# Fitting a nanobody to a YdhG-like protein

The site on this target, a YdhG-like domain-containing protein from Betaproteobacteria, poses a mixed chemical problem. Its helices place charged groups beside hydrophobic ones, next to loops bearing tyrosines. A binder must cover the greasy parts without leaving polar groups unpartnered.

Target: MQDERIAALLQDISLSSDRLYAIVHAVRRMVLATGDDVTEQVKYGGILFGAPQPFCGVFAYASHVSIEFSHGASLPDEFGLLEGKGKLRRHLKLHGVDDIGTRQLGHYVSLAYASAKP

Starting nanobody: QVQLVESGGGSVQAGGSLRLSCVASGDTLDIYAMGWFRQAPGKEREGVAALLVRLRSTYYADSVKGRFTVSLDNAKNTVYLQMNSLKPEDTALYYCAAKVRVGRGYLDPKKYDYWGQGTQVTVSA

Folding the sequences together gives this model.
Amino acid sequence: MQDERIAALLQDISLSSDRLYAIVHAVRRMVLATGDDVTEQVKYGGILFGAPQPFCGVFAYASHVSIEFSHGASLPDEFGLLEGKGKLRRHLKLHGVDDIGTRQLGHYVSLAYASAKP
Amino acid sequence: QVQLVESGGGSVQAGGSLRLSCVASGDTLDIYAMGWFRQAPGKEREGVAALLVRLRSTYYADSVKGRFTVSLDNAKNTVYLQMNSLKPEDTALYYCAAKVRVGRGYLDPKKYDYWGQGTQVTVSA
């Protein structure tokens, strides 16, 4: 059921843009690799990741991919790269696969994953 | 829960233009796609145009391609249907609809979860 929903979402992204698909695919692989307890589900038109509580999500827009941290405001922001003005949510925008490294996505995902653990 | 309110319907001569609006409210983050549908007397409801909210991909029925354009104003939670070069066969009750579920069928009314009340478009010869 979730596998079918994820596949349908990835198909829509792929039909829209190979670049967006490449980013989402790479982000998904990275987040799933963060821990063997990471789960995924389609929600709000993106992929939400939990362990088991949601800690981040990946969302494809027309021109970029957004990685959203539901409690991003409480994460240490060593590099000052988190965006957003809300009370809880922060995000990173990626326009290409290289942005995963240059925008320190692995760092923020690791922090968010750790904060979701009991 | 999503609420949808259409406006902009009316009467127009063939060759004319109308712009329909649909304002979405409630749980709008749940919306994956917005669609426009129509139903003429004695006919089944049919898909006219659809737009994926984040990706902005668009889909059109063959009968309206090149004449109708769907667009989204995110700041106003409003989707539009610009209808140009209208023909008498475009006469119908037009509905705005929201699709929460991911998956194909963007012009299939059975795949849509929330519906507006409709706005009448009448095109005179």

All structures and binding effects here are computed, not measured. Numbering runs sequentially along each chain. Every step changes the binder and is compared with the working design, the best so far.

## Aspartate 30 to tryptophan, arginine 104 to phenylalanine

Asp30 grazes target Tyr44, and Arg104 grazes target Gln11. What is the likely effect of these changes?

A predicted gain, and both are kept. Trp30 packs on target Tyr44 and Phe104 on target Ala8 and Gln11, although binder Arg54 loses contact with target Phe59 and its hydrogen bond to Tyr61. The rings probably cover more surface, but their contributions cannot be separated.

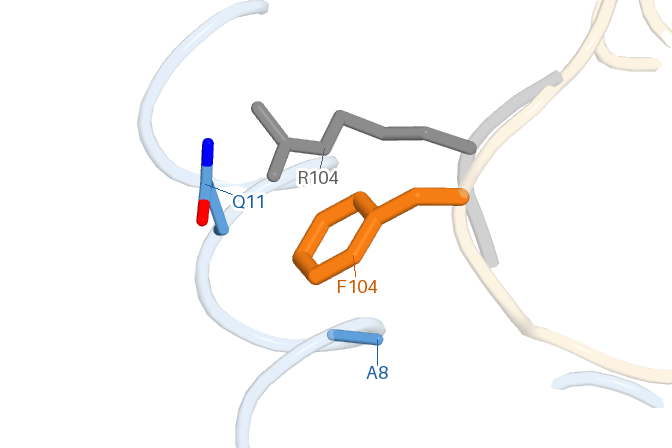
Arginine 104 (gray) to phenylalanine (orange), with target Ala8 and Gln11 (blue). In every panel, a dashed line is a polar contact in that particular model; a bond that most other predictions lack is treated as absent in the text.

## Tyrosine 32 to leucine, leucine 52 to serine, arginine 56 to serine, phenylalanine 104 to arginine

Tyr32 packs on target Leu9 and Gly45 and hydrogen-bonds to Asp12. Leu52 touches target Asp12, Arg56 touches Ala62, and Phe104 covers Ala8 and Gln11. Would this variant bind better or worse?

Far worse, by prediction, with no reliable placement on the target. Losing a hydrogen bond and several packing surfaces together may explain it.

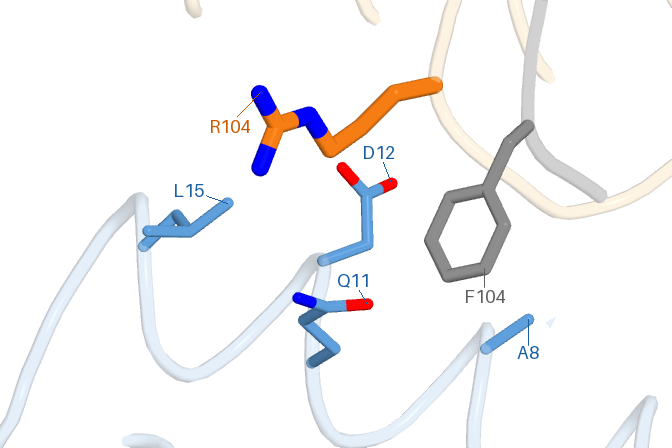
Phenylalanine 104 to arginine, with target Ala8, Gln11, Asp12 and Leu15.

## Valine 102 to tyrosine, phenylalanine 104 to methionine

Val102 nestles against target Ala8, Leu9 and Val42, while Phe104 lies on the helix. What happens to affinity?

Predicted affinity falls sharply, and the binding geometry becomes uncertain. Tyrosine may be too bulky for valine's niche, though methionine could contribute.

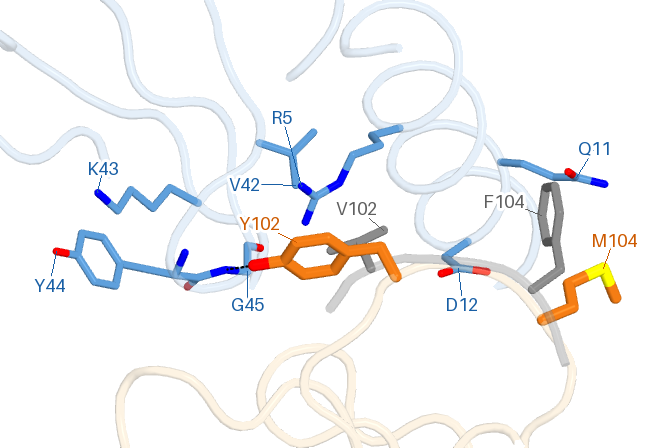
Valine 102 to tyrosine and phenylalanine 104 to methionine, with target residues including Arg5, Gln11 and Val42.

## Tyrosine 32 to arginine, valine 102 to phenylalanine

Both original residues touch target Leu9, and Tyr32 also bonds to Asp12. How is binding affected?

Very negatively in the model, which settles on no clear arrangement. Arginine could pair with aspartate, but charge and extra bulk may suit the Leu9 patch poorly.

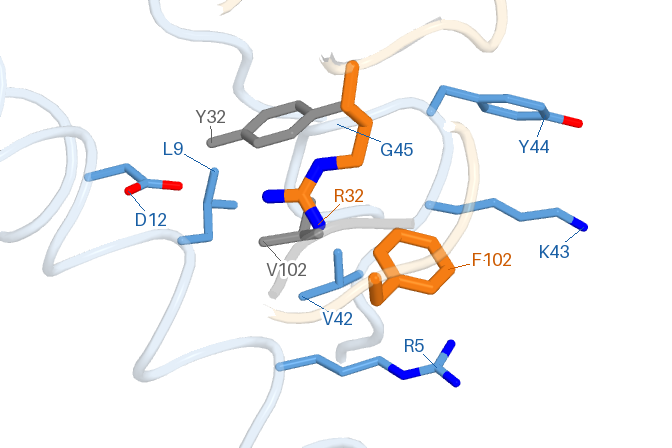
Valine 102 to phenylalanine and tyrosine 32 to arginine, overlaid on the earlier pose near target Leu9, Asp12 and Val42.

## Serine 57 to histidine

Ser57 only brushes target Ser16. Is the variant a stronger or weaker binder?

Weaker, as predicted. His57 merely skims target Leu15 and Ser16, and these contacts do not explain the loss.

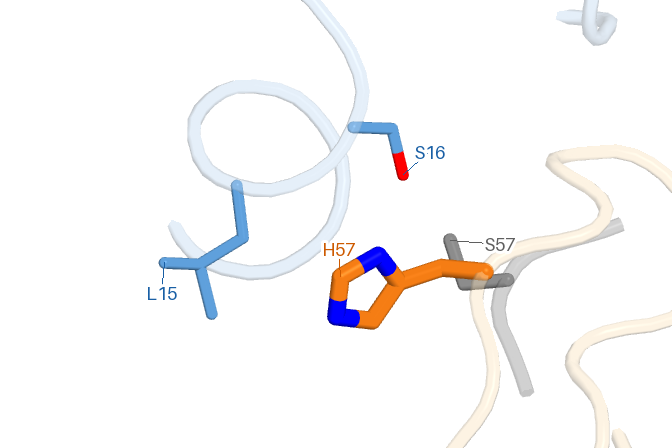
Serine 57 to histidine, with target Leu15 and Ser16.

## Tyrosine 32 to leucine, leucine 55 to proline, valine 102 to alanine, phenylalanine 104 to glycine

Leu55 packs on target Asp12, Ile13, Ser16 and Ala60. The other three cover target residues including Ala8, Leu9 and Gln11. Do these changes reduce affinity?

Yes, computed affinity drops steeply, and no dependable complex emerges. Smaller side chains probably leave gaps, and proline may distort its loop.

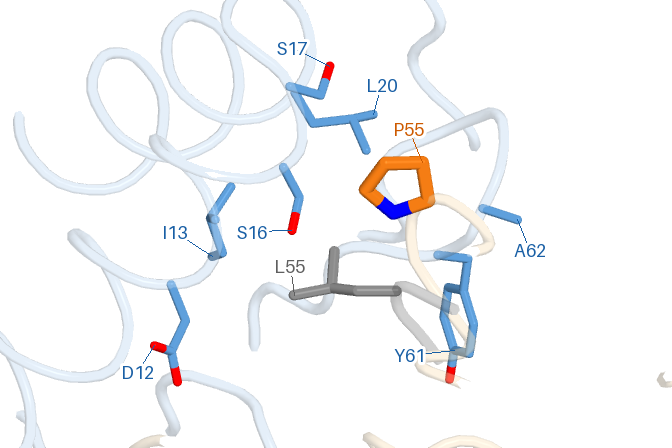
Leucine 55 to proline, with target residues including Asp12, Ile13 and Ser16.

## Tyrosine 106 to asparagine

Tyr106 packs against target Asp12 and hydrogen-bonds to it. What is the likely effect?

A predicted gain, so Asn106 joins the working design. It retains the hydrogen bond. Binder Tyr59 now also bonds to target Asp12 and packs on Leu15, while the backbone of binder Val102 bonds to target Arg5. The smaller amide may let its neighbours settle closer.

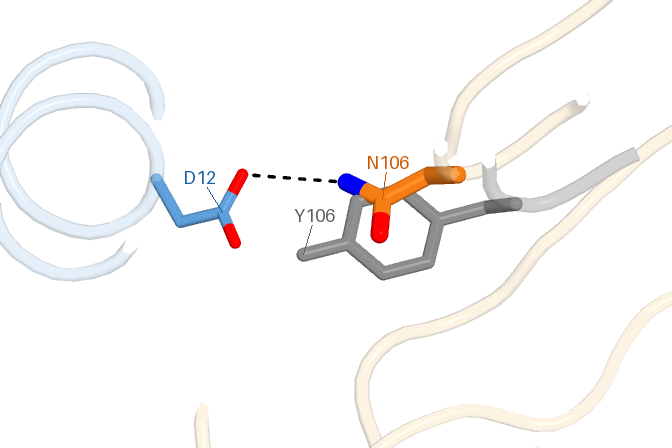
Tyrosine 106 to asparagine, with target Asp12.

## Tyrosine 32 to methionine, arginine 54 to glycine, leucine 55 to lysine, phenylalanine 104 to leucine

Arg54 packs on target Tyr61 and bonds to the backbones of Tyr44 and Ala62. Tyr32 and Leu55 meet target Asp12, and Phe104 now spans Glu4, Ala7, Ala8 and Gln11. Would this variant bind better or worse?

Much worse, the prediction says, without a trustworthy fit. Glycine cannot match arginine's reach, and lysine may bring charge against target Ile13.

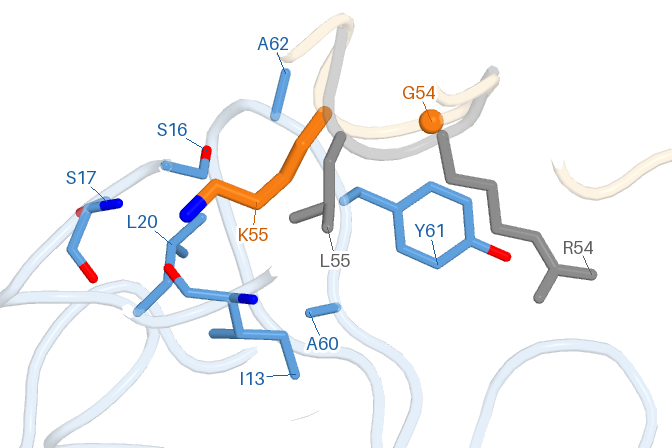
Leucine 55 to lysine and arginine 54 to glycine, overlaid on the earlier pose near target Ile13, Tyr61 and Ala62.

## Arginine 54 to serine, leucine 55 to lysine, serine 57 to threonine, arginine 101 to tyrosine

Arg54 grips the target's loops, Leu55 touches its Ile13, and Ser57 grazes its Asp12 and Ser16. Arg101 packs on target Arg5 despite their like charges. What happens to affinity?

Modelled affinity plunges, and placement is unresolved. Any relief from repulsion may be outweighed by losses at 54 and 55.

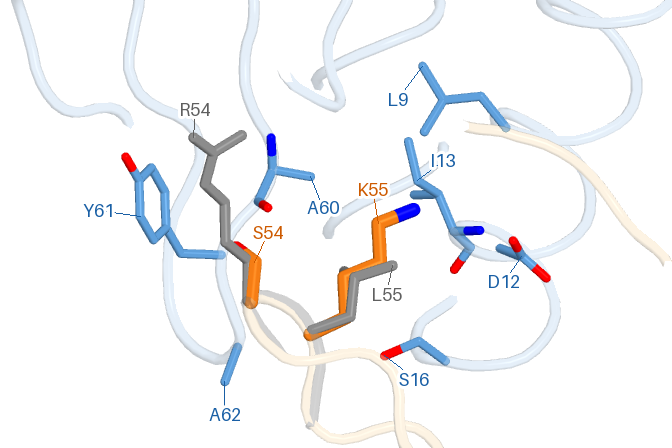
Leucine 55 to lysine and arginine 54 to serine, overlaid on the earlier pose near target Ile13, Ala60 and Tyr61.

## Tyrosine 32 to phenylalanine, leucine 55 to proline, arginine 56 to isoleucine, serine 57 to arginine

Tyr32 bonds to target Asp12, Leu55 packs beside it, Arg56 touches target Ala62, and Ser57 grazes the helix. How is binding affected?

Predicted binding suffers badly, with no convincing complex. Phenylalanine lacks the hydrogen-bonding hydroxyl, but three adjacent loop changes could matter as much.

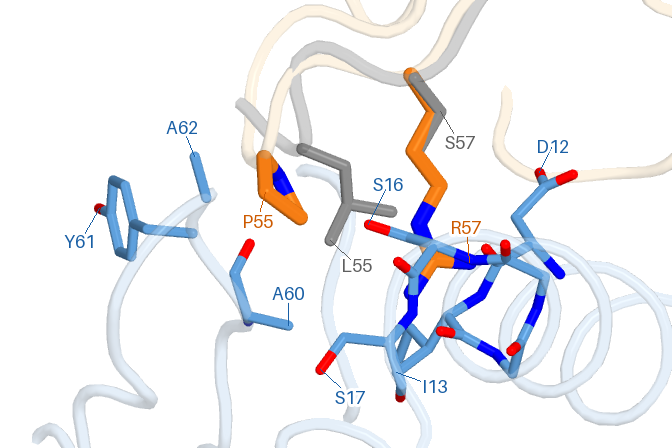
Leucine 55 to proline and serine 57 to arginine, overlaid on the earlier pose near target Asp12, Ile13 and Ser16.

## Arginine 54 to phenylalanine, valine 102 to tyrosine

Arg54 bonds to the target's loop backbone, and Val102 packs on target Ala8, Leu9, Val42 and Gly45. Is this variant stronger or weaker?

Far weaker in the calculation. Phe54 packs on target Gly45 and Tyr61 without arginine's hydrogen bonds. Tyr102 contacts target Arg5, Val42 and Lys43 and bonds to the Tyr44 and Gly45 backbone, but leaves Ala8 and Leu9. The new contacts apparently cannot replace the old.

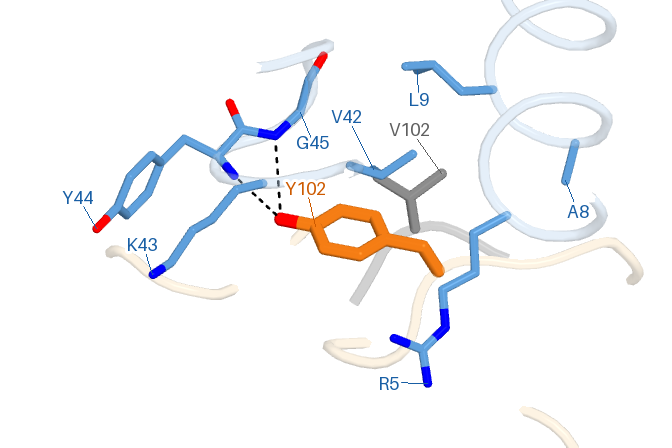
Valine 102 to tyrosine, with target residues including Ala8, Leu9, Val42 and Tyr44.

## Tyrosine 32 to glutamine, valine 102 to glycine

Both original side chains cover target Leu9 and Gly45. Do these changes reduce affinity?

Yes, predicted affinity falls heavily, leaving the orientation in doubt. Glutamine can hydrogen-bond, but the pair probably strips away too much hydrophobic packing.

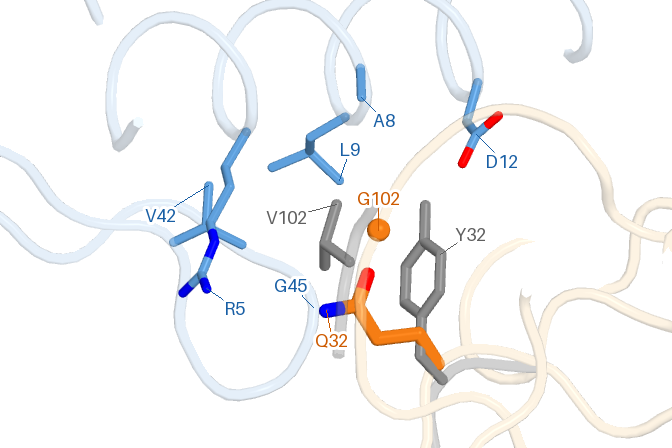
Valine 102 to glycine and tyrosine 32 to glutamine, with target residues including Leu9, Asp12 and Gly45.

## Serine 57 to aspartate, phenylalanine 104 to leucine

Ser57 brushes target Asp12 and Ser16, while Phe104 covers the helix from Glu4 to Gln11. What is the likely effect?

No real predicted difference, so the working design stands. Asp57 bonds to target Ser16, while Leu104 makes only glancing contact. Binder Gly103 gains a backbone bond to target Asp12 as binder Leu52 and Tyr59 lose their hold on it. Gains and losses seem to cancel.

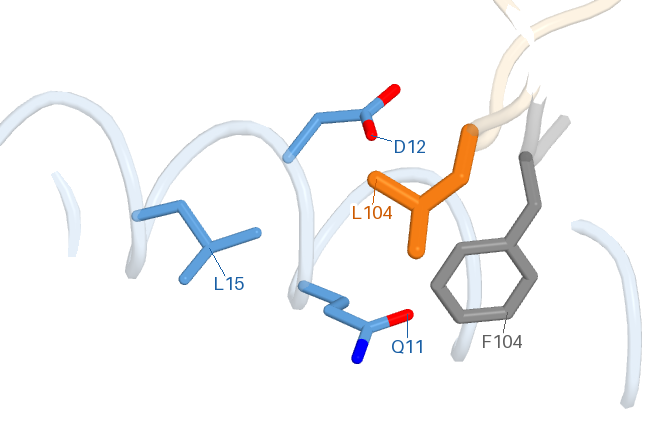
Phenylalanine 104 to leucine, with the old binder overlaid on the new pose near target Gln11, Asp12 and Leu15.

## Leucine 52 to arginine, serine 57 to asparagine

Leu52 packs on target Asp12, which Ser57 grazes. Would this variant bind better or worse?

Far worse, computationally, with no credible placement. A salt bridge looks possible, but arginine may crowd the hydrogen bonds already surrounding Asp12. Asparagine's share is unknown.

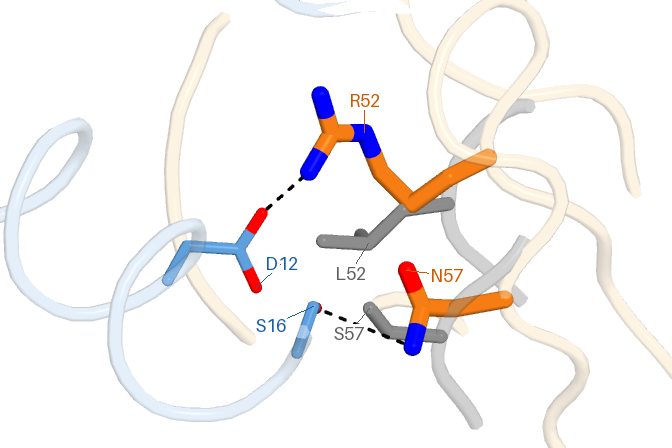
Leucine 52 to arginine and serine 57 to asparagine, with target Asp12 and Ser16.

## Tryptophan 30 to tyrosine, leucine 52 to isoleucine, serine 57 to histidine, aspartate 108 to lysine

Trp30 packs on target Tyr44 and Leu52 on Asp12. Ser57 skims the helix, and Asp108 makes no lasting contact. What happens to affinity?

Predicted affinity rises, and all four are kept. Tyr30 and Ile52 preserve their predecessors' contacts, Lys108 stays clear, and His57 packs on target Leu15 and Ser16. Histidine alone scored worse earlier, so its value may depend on its surroundings. No single change can claim the gain.

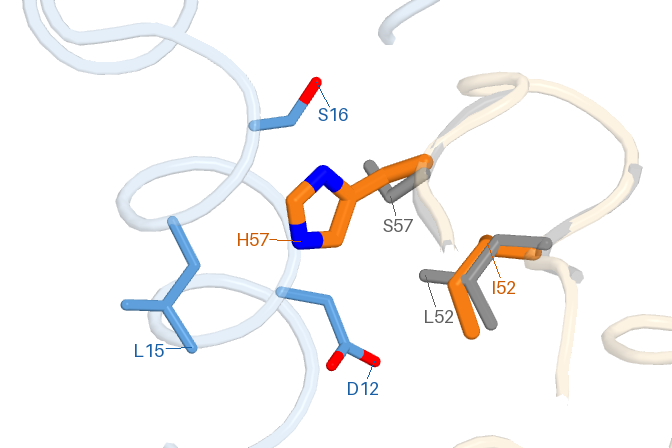
Serine 57 to histidine and leucine 52 to isoleucine, with target Asp12, Leu15 and Ser16.

## What the target wants

The best design carries Tyr30, Ile52, His57, Phe104, Asn106 and Lys108. It is predicted to bind far better than the start, with a confidently modelled interface.

Final nanobody: QVQLVESGGGSVQAGGSLRLSCVASGDTLYIYAMGWFRQAPGKEREGVAALIVRLRHTYYADSVKGRFTVSLDNAKNTVYLQMNSLKPEDTALYYCAAKVRVGFGNLKPKKYDYWGQGTQVTVSA

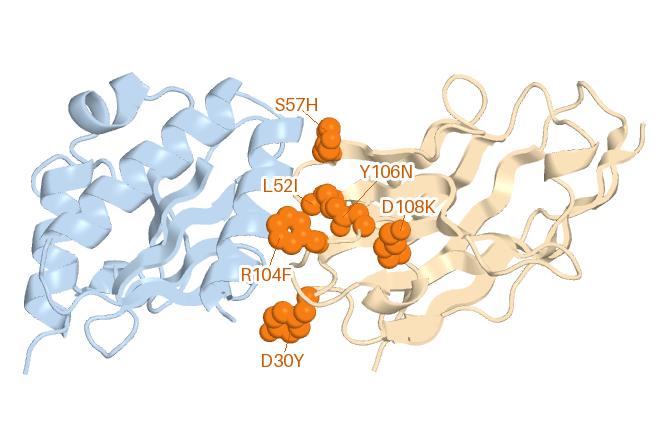
The final complex, with the target pale blue, the binder pale orange and side chains differing from the start as orange spheres.

The predictions favor surrounding target Asp12 with neutral hydrogen-bond donors, binder Tyr32, Tyr59 and Asn106, flanked by aliphatic side chains at 52 and 55. They favor a compact valine at binder 102 against target Ala8, Leu9 and Val42, and binder Arg54 reaching the target's loop backbone. Aromatic rings suit binder 30, against target Tyr44, and binder 104, along the helix.

They disfavor replacing binder Tyr32, Arg54, Leu55 or Val102, especially with charge or proline at 55 or a ring or tiny residue at 102. A long, charged side chain at 52 also looks risky. These warnings all come from combined changes, so the blame at any one position remains an inference.